The target is a hydrogenase maturation protease from the Parcubacteria group, possibly just one domain of it. Enzymes of this family trim hydrogenase precursors as part of their maturation.

Target sequence: MDILVFGNTVYEPDSLPLKVLPDLRRQLPGNRFLTLDPNEEWDISGDLIVIDTVINLSEPTIFKSLNAFQTSPRCSTHDFDALAQLRLLDKLGRIGRVTVIGLPPQMSEAAASDFIATVLAEL

The binder is an 89-residue helical minibinder. In each step below, edits are made to the parent sequence, meaning the best design so far, which at first is this one.

Starting binder sequence: DEEEIEKDKKKVYKKLKELFKAIKKFRKFLRKNPDDDDDDESDKYLSKIFYRLKKVIKALFEVFDGDDVEEFVLFFIRIVIRAIREFFQ

Predicted structure:
Amino acid sequence: MDILVFGNTVYEPDSLPLKVLPDLRRQLPGNRFLTLDPNEEWDISGDLIVIDTVINLSEPTIFKSLNAFQTSPRCSTHDFDALAQLRLLDKLGRIGRVTVIGLPPQMSEAAASDFIATVLAEL
Amino acid sequence: DEEEIEKDKKKVYKKLKELFKAIKKFRKFLRKNPDDDDDDESDKYLSKIFYRLKKVIKALFEVFDGDDVEEFVLFFIRIVIRAIREFFQ
């Protein structure tokens, strides 16, 4: 299963998913963790997991569809192009079910890594 | 009908791949020629990108309308603008 890890190393609140990525790769080597640039073609298909920071969350949250994530009370401006590309690929029938693991921006790296690993083991 | 819609969706996907490929080739050219002032060579890559952008936009209007087509057209315009900015940075 492809796991898309979104974030921006320049904007600190968006950096958490990228900071935990090396640890996730080590713990879960059977998964394909992708850091995709919205300005490039994405070679993805089928069901997806997305890991992203959601500014207004008080605790980590699972969004079970792209629509549920898109209609949440926040979408970072840094995610507009990623969301547009995901929405386009979905409407073109190129991807399947999207599950979003939303992280609060102030969550510790250790807690985020543990939460993500637990969720992925249960999928 | 459903066959025509699926054909038009496949066209959108094909055209977007061609646009991203043109952008990738432009970026590759810029990396290999970081101090190149040859406007003629850069113009060739830029002309191809704009041609491919036009093809994507045309294909999008065959499949989408309303807010969706606006969103996707603006997305590809932003993608092309960012590629151009990287050249001038």

The site on the target combines a helical surface with nearby loops. The helical part offers greasy L88, L89 and L92, positive R87 and K91, and D81, A84 and Q85. The loops add P38, N39, E40, E41 and R94. The binder meets this surface with helix 1, helix 3 and the loop residue F64. Structures and binding outcomes here are all model predictions, not experimental findings.

## Step 1: F75N/I79Q

Q: What would you expect if F75N/I79Q were applied to the binder and then tested against the target?

A: Expect much weaker binding, probably. Both residues sit on helix 3. In the parent sequence, F75 packs against the target's D81, A84 and Q85, while I79 packs against N39. N75 keeps no lasting contact, Q79 only grazes Q70 and R87, and the binder docks differently. A likely reason is that small, polar asparagine cannot replace the bulk of a phenylalanine ring.

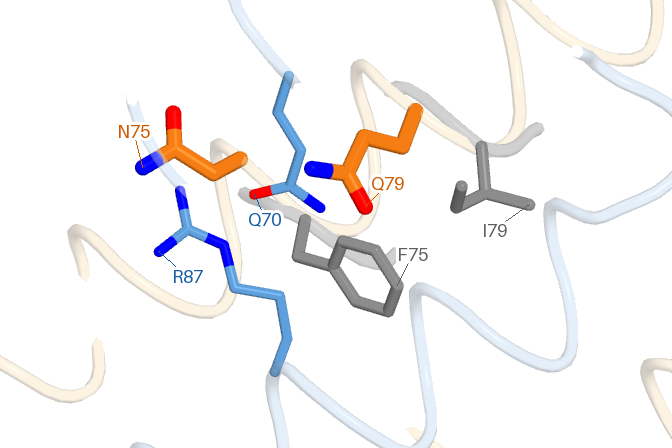
F75N and I79Q, with the old side chains in gray, the new ones in orange and target residues Q70 and R87 in blue; the old binder is laid onto the new pose. Throughout, dashed lines are the polar contacts of just the one model drawn; some don't hold up in repeat predictions, and the text doesn't count them.

## Step 2: F20Y/I79H

Q: Does the F20Y/I79H variant hold on to the target more tightly?

A: Seemingly not; its grip is predicted to loosen greatly. On helix 1, F20 packs on N39, E40 and E41; Y20 keeps the two glutamates but loses N39. On helix 3, H79 still packs on N39 and adds hydrogen bonds to the backbone of P38 and N39. Binder residue E86 also gains a hydrogen bond to N39. These contacts do not explain so large a drop.

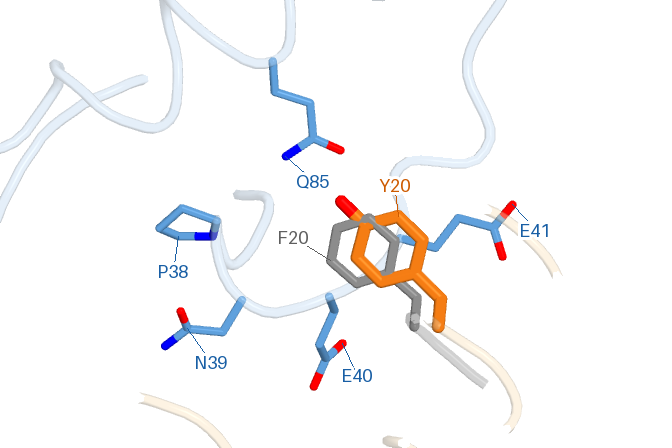
F20Y beside target residues P38, N39, E40, E41 and Q85.

## Step 3: R27M/D68A

Q: Does R27M/D68A improve binding to the target?

A: No, it is predicted to make binding much worse. R27, on helix 1, hydrogen-bonds to the backbone of N39; M27 packs on the target's F80 instead. D68, at the helix 3 end of the interface, forms salt bridges with R87 and K91, but A68 merely grazes K91. Alanine has no charge with which to keep those bridges, which probably contributes. The pose also shifts, and K9 loses its hydrogen bond to the backbone of K91, so the two edits cannot be judged separately.

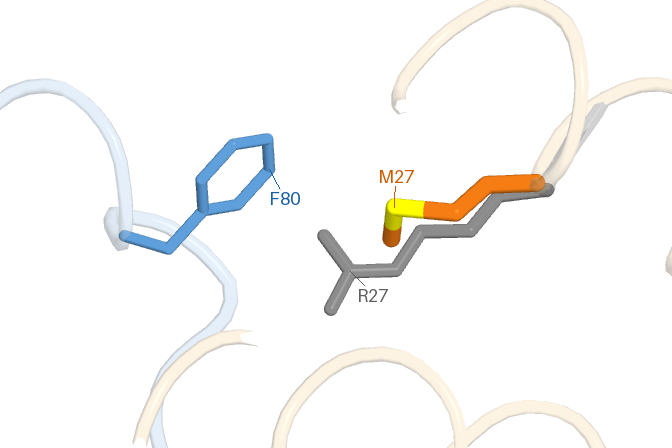
R27M near target residue F80, with the old binder laid onto the new pose.

## Step 4: F64Y/D68Y

Q: Does the F64Y/D68Y variant outperform the parent sequence at binding?

A: No, it is predicted to underperform badly. F64 packs on L88, K91 and L92. Y64 gives up that packing for a hydrogen bond to the backbone of K91. Y68 still packs on K91, but both of D68's salt bridges disappear. The likely cost is lost charge pairing, since tyrosine is normally neutral, together with lost greasy contact. Extra packing of R82 on N39 does not make up for it.

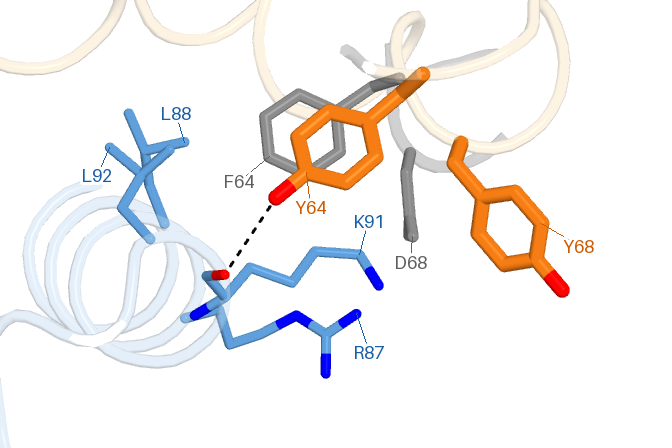
F64Y and D68Y with target residues R87, L88, K91 and L92.

## Step 5: V12Y/F64L

Q: Could V12Y/F64L give the binder a tighter hold on the target?

A: No, a much looser hold is predicted. V12, on helix 1, packs on L92, and so does Y12. L64 keeps K91 and L92 but loses L88, plausibly because leucine is smaller than phenylalanine. Unedited residues change too: R27 loses its hydrogen bond to the backbone of N39, and D68 loses its salt bridge with R87. K9 moves its hydrogen bond from the backbone of K91 to that of L92.

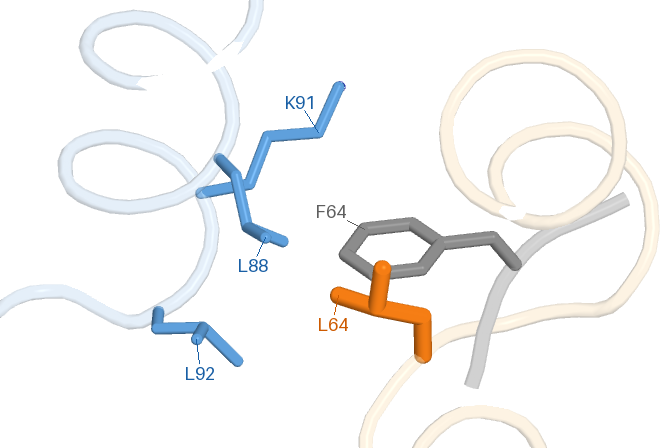
F64L beside target residues L88, K91 and L92.

## Step 6: F20G/F72Y/F75Y

Q: What would you expect if F20G/F72Y/F75Y were applied to the binder and then tested against the target?

A: Expect much weaker binding, likely. In the parent sequence, F20 covers N39, E40 and E41, F72 packs on R87, L88 and K91, and F75 packs on D81, A84 and Q85. With all three changed, the model finds no placement it can trust, so there are no new contacts to interpret. Glycine certainly removes the whole ring at position 20, but the fault cannot be assigned to any one edit.

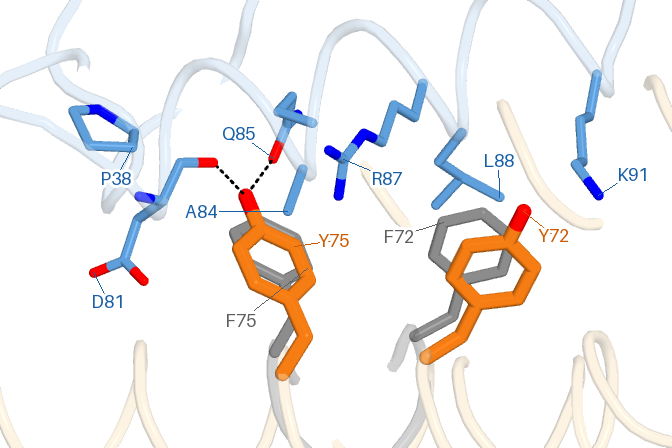
F72Y and F75Y with target residues P38, D81, A84, Q85, R87, L88 and K91.

## Step 7: R27Y/D68E/I79L

Q: Does the R27Y/D68E/I79L variant hold on to the target more tightly?

A: Seemingly not; its grip is predicted to loosen. Y27 has no lasting contact in place of R27's hydrogen bond to the backbone of N39. E68 keeps its negative charge and its salt bridge with K91, but not the one with R87. L79 packs on N39 just as I79 does. The lost polar contacts may explain the result, perhaps because glutamate's extra length suits this spot less well than aspartate.

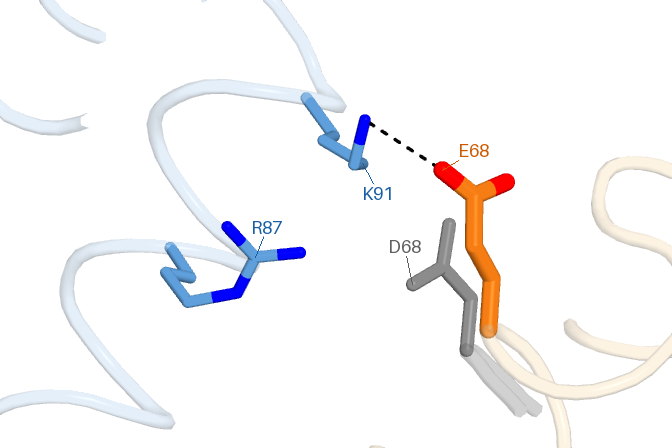
D68E beside target residues R87 and K91.

## Step 8: Y13F/F72Y

Q: Does Y13F/F72Y improve binding to the target?

A: No, it is predicted to make binding much worse. On helix 1, F13 packs on L89 and R94 exactly as Y13 does. On helix 3, Y72 keeps L88 but loses R87 and K91. Nearby D68, though unedited, loses its packing and both salt bridges. The losses gather around position 72, where tyrosine's added polar hydroxyl may be unwelcome, though the edits were not separated.

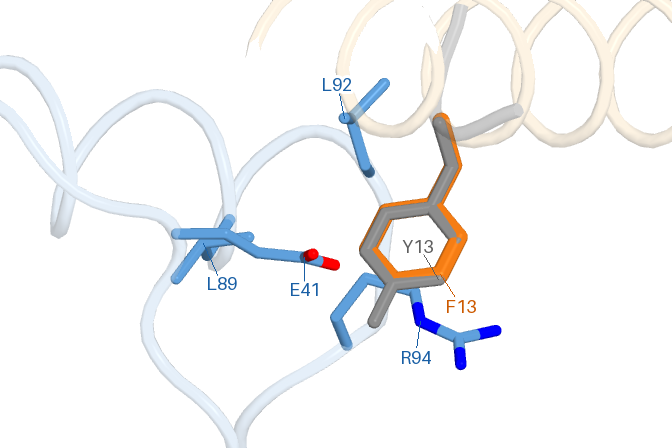
Y13F with target residues E41, L89, L92 and R94.

## Step 9: L16E/F64L

Q: Does the L16E/F64L variant outperform the parent sequence at binding?

A: No, it is predicted to underperform. L16, on helix 1, lies at the fringe, just touching L88 and L92; E16 just touches Q85 and L88. L64 retains only a faint contact with K91, where F64 packs on L88, K91 and L92. Leucine's smaller side chain may leave that patch poorly covered. Y13 gains a hydrogen bond to R94, but D68 no longer packs on K91.

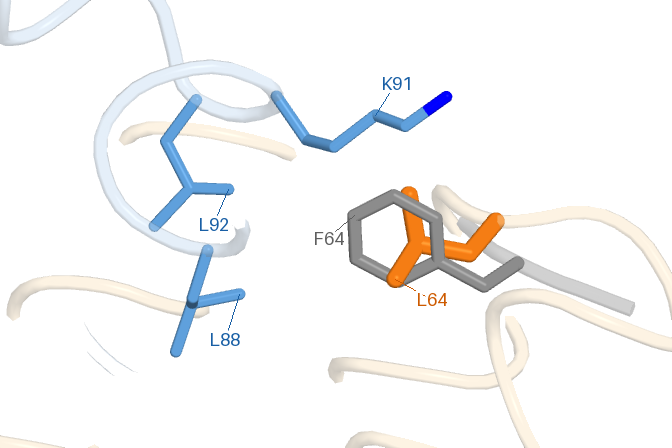
F64L with target residues L88, K91 and L92.

## Step 10: L60F/I79F

Q: Could L60F/I79F give the binder a tighter hold on the target?

A: No, a much looser hold is predicted. L60, on helix 2, only grazes L88, and F60 does the same. F79 reaches further than I79, packing on P38, N39 and E40. Elsewhere, F20 loses E40, F64 loses L88 and D68 loses its salt bridge with R87. One inference is that the bulkier ring gains local contact while disturbing its neighbours.

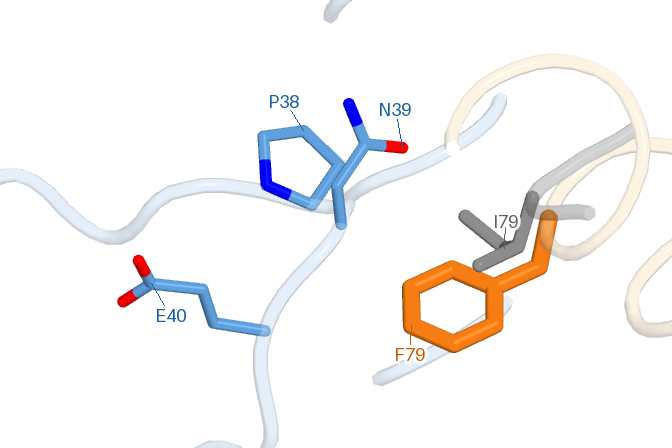
I79F beside target residues P38, N39 and E40.

## Step 11: E71M/F72S/F75E

Q: What would you expect if E71M/F72S/F75E were applied to the binder and then tested against the target?

A: Expect much weaker binding, probably. All three positions are on helix 3. E71 packs on R87 and forms a salt bridge with it, F72 packs on R87, L88 and K91, and F75 packs on D81, A84 and Q85. The variant has no dependable predicted placement, so its contacts cannot be compared. The edits do remove a charge and two aromatic rings, a plausible but unseparated cause.

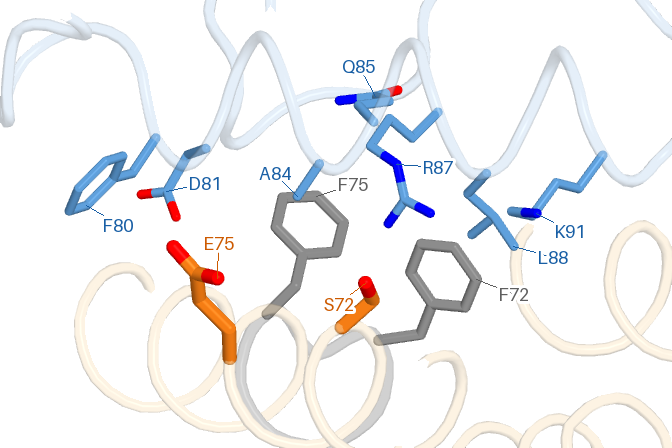
F72S and F75E with target residues F80, D81, A84, Q85, R87, L88 and K91, the variant laid onto the earlier design's pose.

## Step 12: F20I/R27G/R82M

Q: Does the F20I/R27G/R82M variant hold on to the target more tightly?

A: Seemingly not; its grip is predicted to loosen greatly. I20 packs on W42 instead of N39, E40 and E41. G27 loses the hydrogen bond to the backbone of N39. On helix 3, R82 hydrogen-bonds to N39 and forms a salt bridge with D81, while M82 has no lasting contact. Neither glycine nor methionine can supply the lost arginine charge, a likely factor. New contacts from Y13 and K24 do not offset the drop.

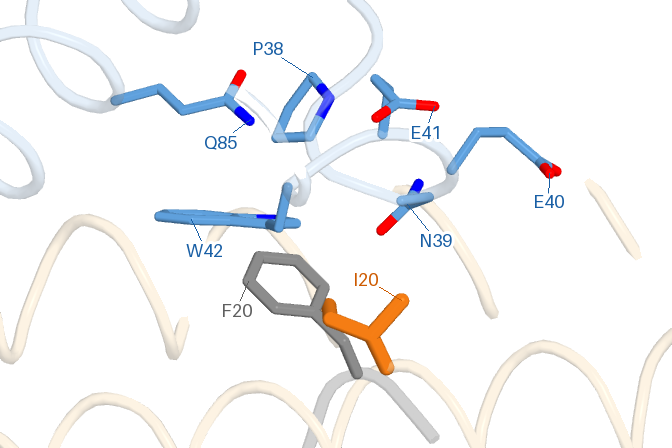
F20I with target residues P38, N39, E40, E41, W42 and Q85.

## Step 13: F20Y/F64I/F72K

Q: Does F20Y/F64I/F72K improve binding to the target?

A: No, it is predicted to make binding much worse. The edits replace three phenylalanines that cover the loop at N39 to E41 and the patch around L88, K91 and L92. The model gives no trustworthy pose. K72 would put a positive charge where F72 meets R87 and K91, so repulsion is a reasonable suspicion, but no contacts confirm it.

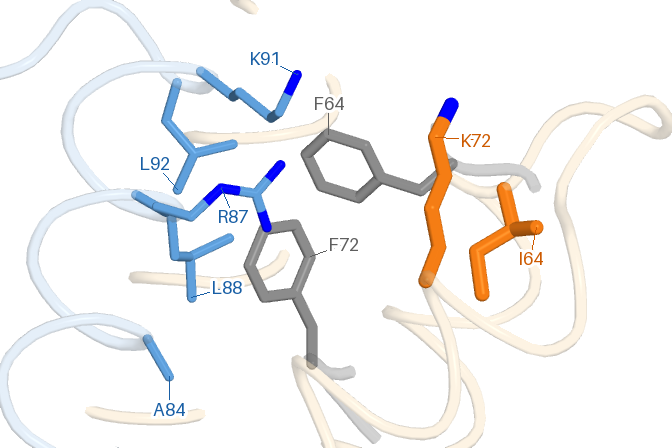
F64I and F72K with target residues A84, R87, L88, K91 and L92, the variant laid onto the earlier design's pose.

## Step 14: K10E/V56L

Q: Does the K10E/V56L variant outperform the parent sequence at binding?

A: Yes, it is predicted to outperform, and both edits are carried forward. On helix 1, K10 has no lasting target contact, whereas E10 forms a salt bridge with R94. Opposite charges attract, so this is the likelier source of the gain. Position 56, on helix 2, touches nothing on the target before or after, so any contribution from V56L is not visible in the contacts.

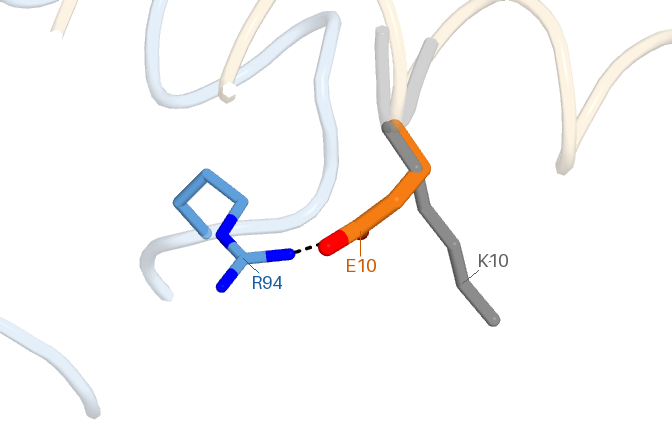
K10E beside target residue R94.

## Step 15: K48E/I79V/R82N

Q: Could K48E/I79V/R82N give the binder a tighter hold on the target?

A: Yes, a tighter hold is predicted, and all three edits join the parent sequence. Position 48, on helix 2, makes no target contact either way. V79 keeps I79's packing on N39. N82 keeps the hydrogen bond to N39 and adds packing there, but gives up R82's salt bridge with D81. Perhaps the smaller, neutral asparagine suits N39 better, though the edits were not tested apart.

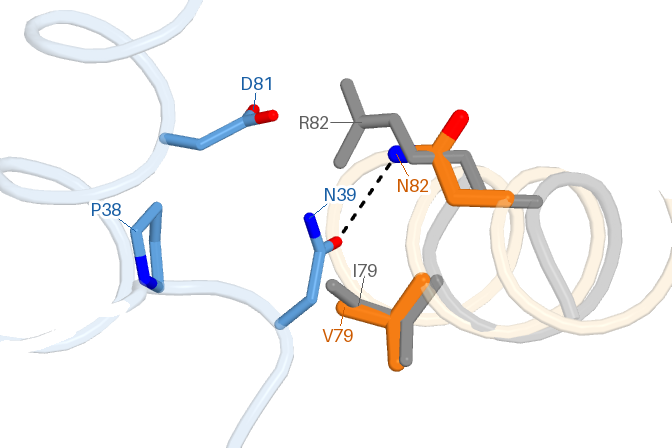
I79V and R82N with target residues P38, N39 and D81.

## Step 16: Y13F/F50L

Q: What would you expect if Y13F/F50L were applied to the binder and then tested against the target?

A: Expect roughly unchanged binding, so the parent sequence stays as it is. Y13 now packs on L92 and R94; F13 keeps both and adds L89. Position 50, on helix 2, has no lasting target contact with either residue. The aromatic ring probably matters more at position 13 than its hydroxyl.

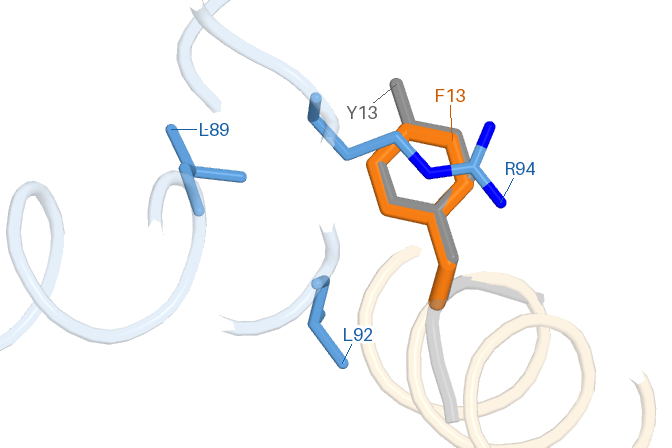
Y13F beside target residues L89, L92 and R94.

## The final design

The best design overall is the parent sequence from step 15, carrying K10E, V56L, K48E, I79V and R82N. It is predicted to bind better than the starting binder, with a confidently modelled interface.

Final binder sequence: DEEEIEKDKEKVYKKLKELFKAIKKFRKFLRKNPDDDDDDESDKYLSEIFYRLKKLIKALFEVFDGDDVEEFVLFFIRVVINAIREFFQ

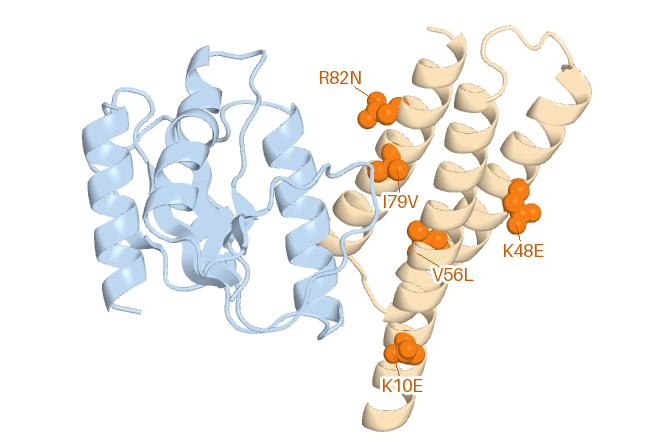
The whole final complex, with the target in pale blue, the binder in pale orange and the side chains that differ from the start as orange spheres.

## What this target wants from a binder

The predictions favor broad aromatic side chains over the target's greasy helix. F64 and F72 cover L88 and K91, F75 reaches D81, A84 and Q85, and F20 covers the loop from N39 to E41. Every replacement tried at these four positions came in a losing combination, including tyrosine at each, so keeping phenylalanine is the safer choice. None was tested alone.

Negative charge suits the positive patches. D68 pairs with R87 and K91, E71 with R87, and E10 with R94. Alanine, tyrosine and even glutamate at position 68 appeared only in losing sets.

Around N39, the predictions favor R27 with its hydrogen bond to the backbone, a modest greasy residue at 79 and asparagine at 82. Valine at 79 was part of a gain, while glutamine, histidine, leucine and phenylalanine there were part of losses. Position 13 seems to accept either tyrosine or phenylalanine.

What to avoid, as far as these predictions go, is trading the central rings for small, polar or charged residues, or removing the charges that face R87 and K91. Extra contacts alone are no guarantee: several losing variants gained some.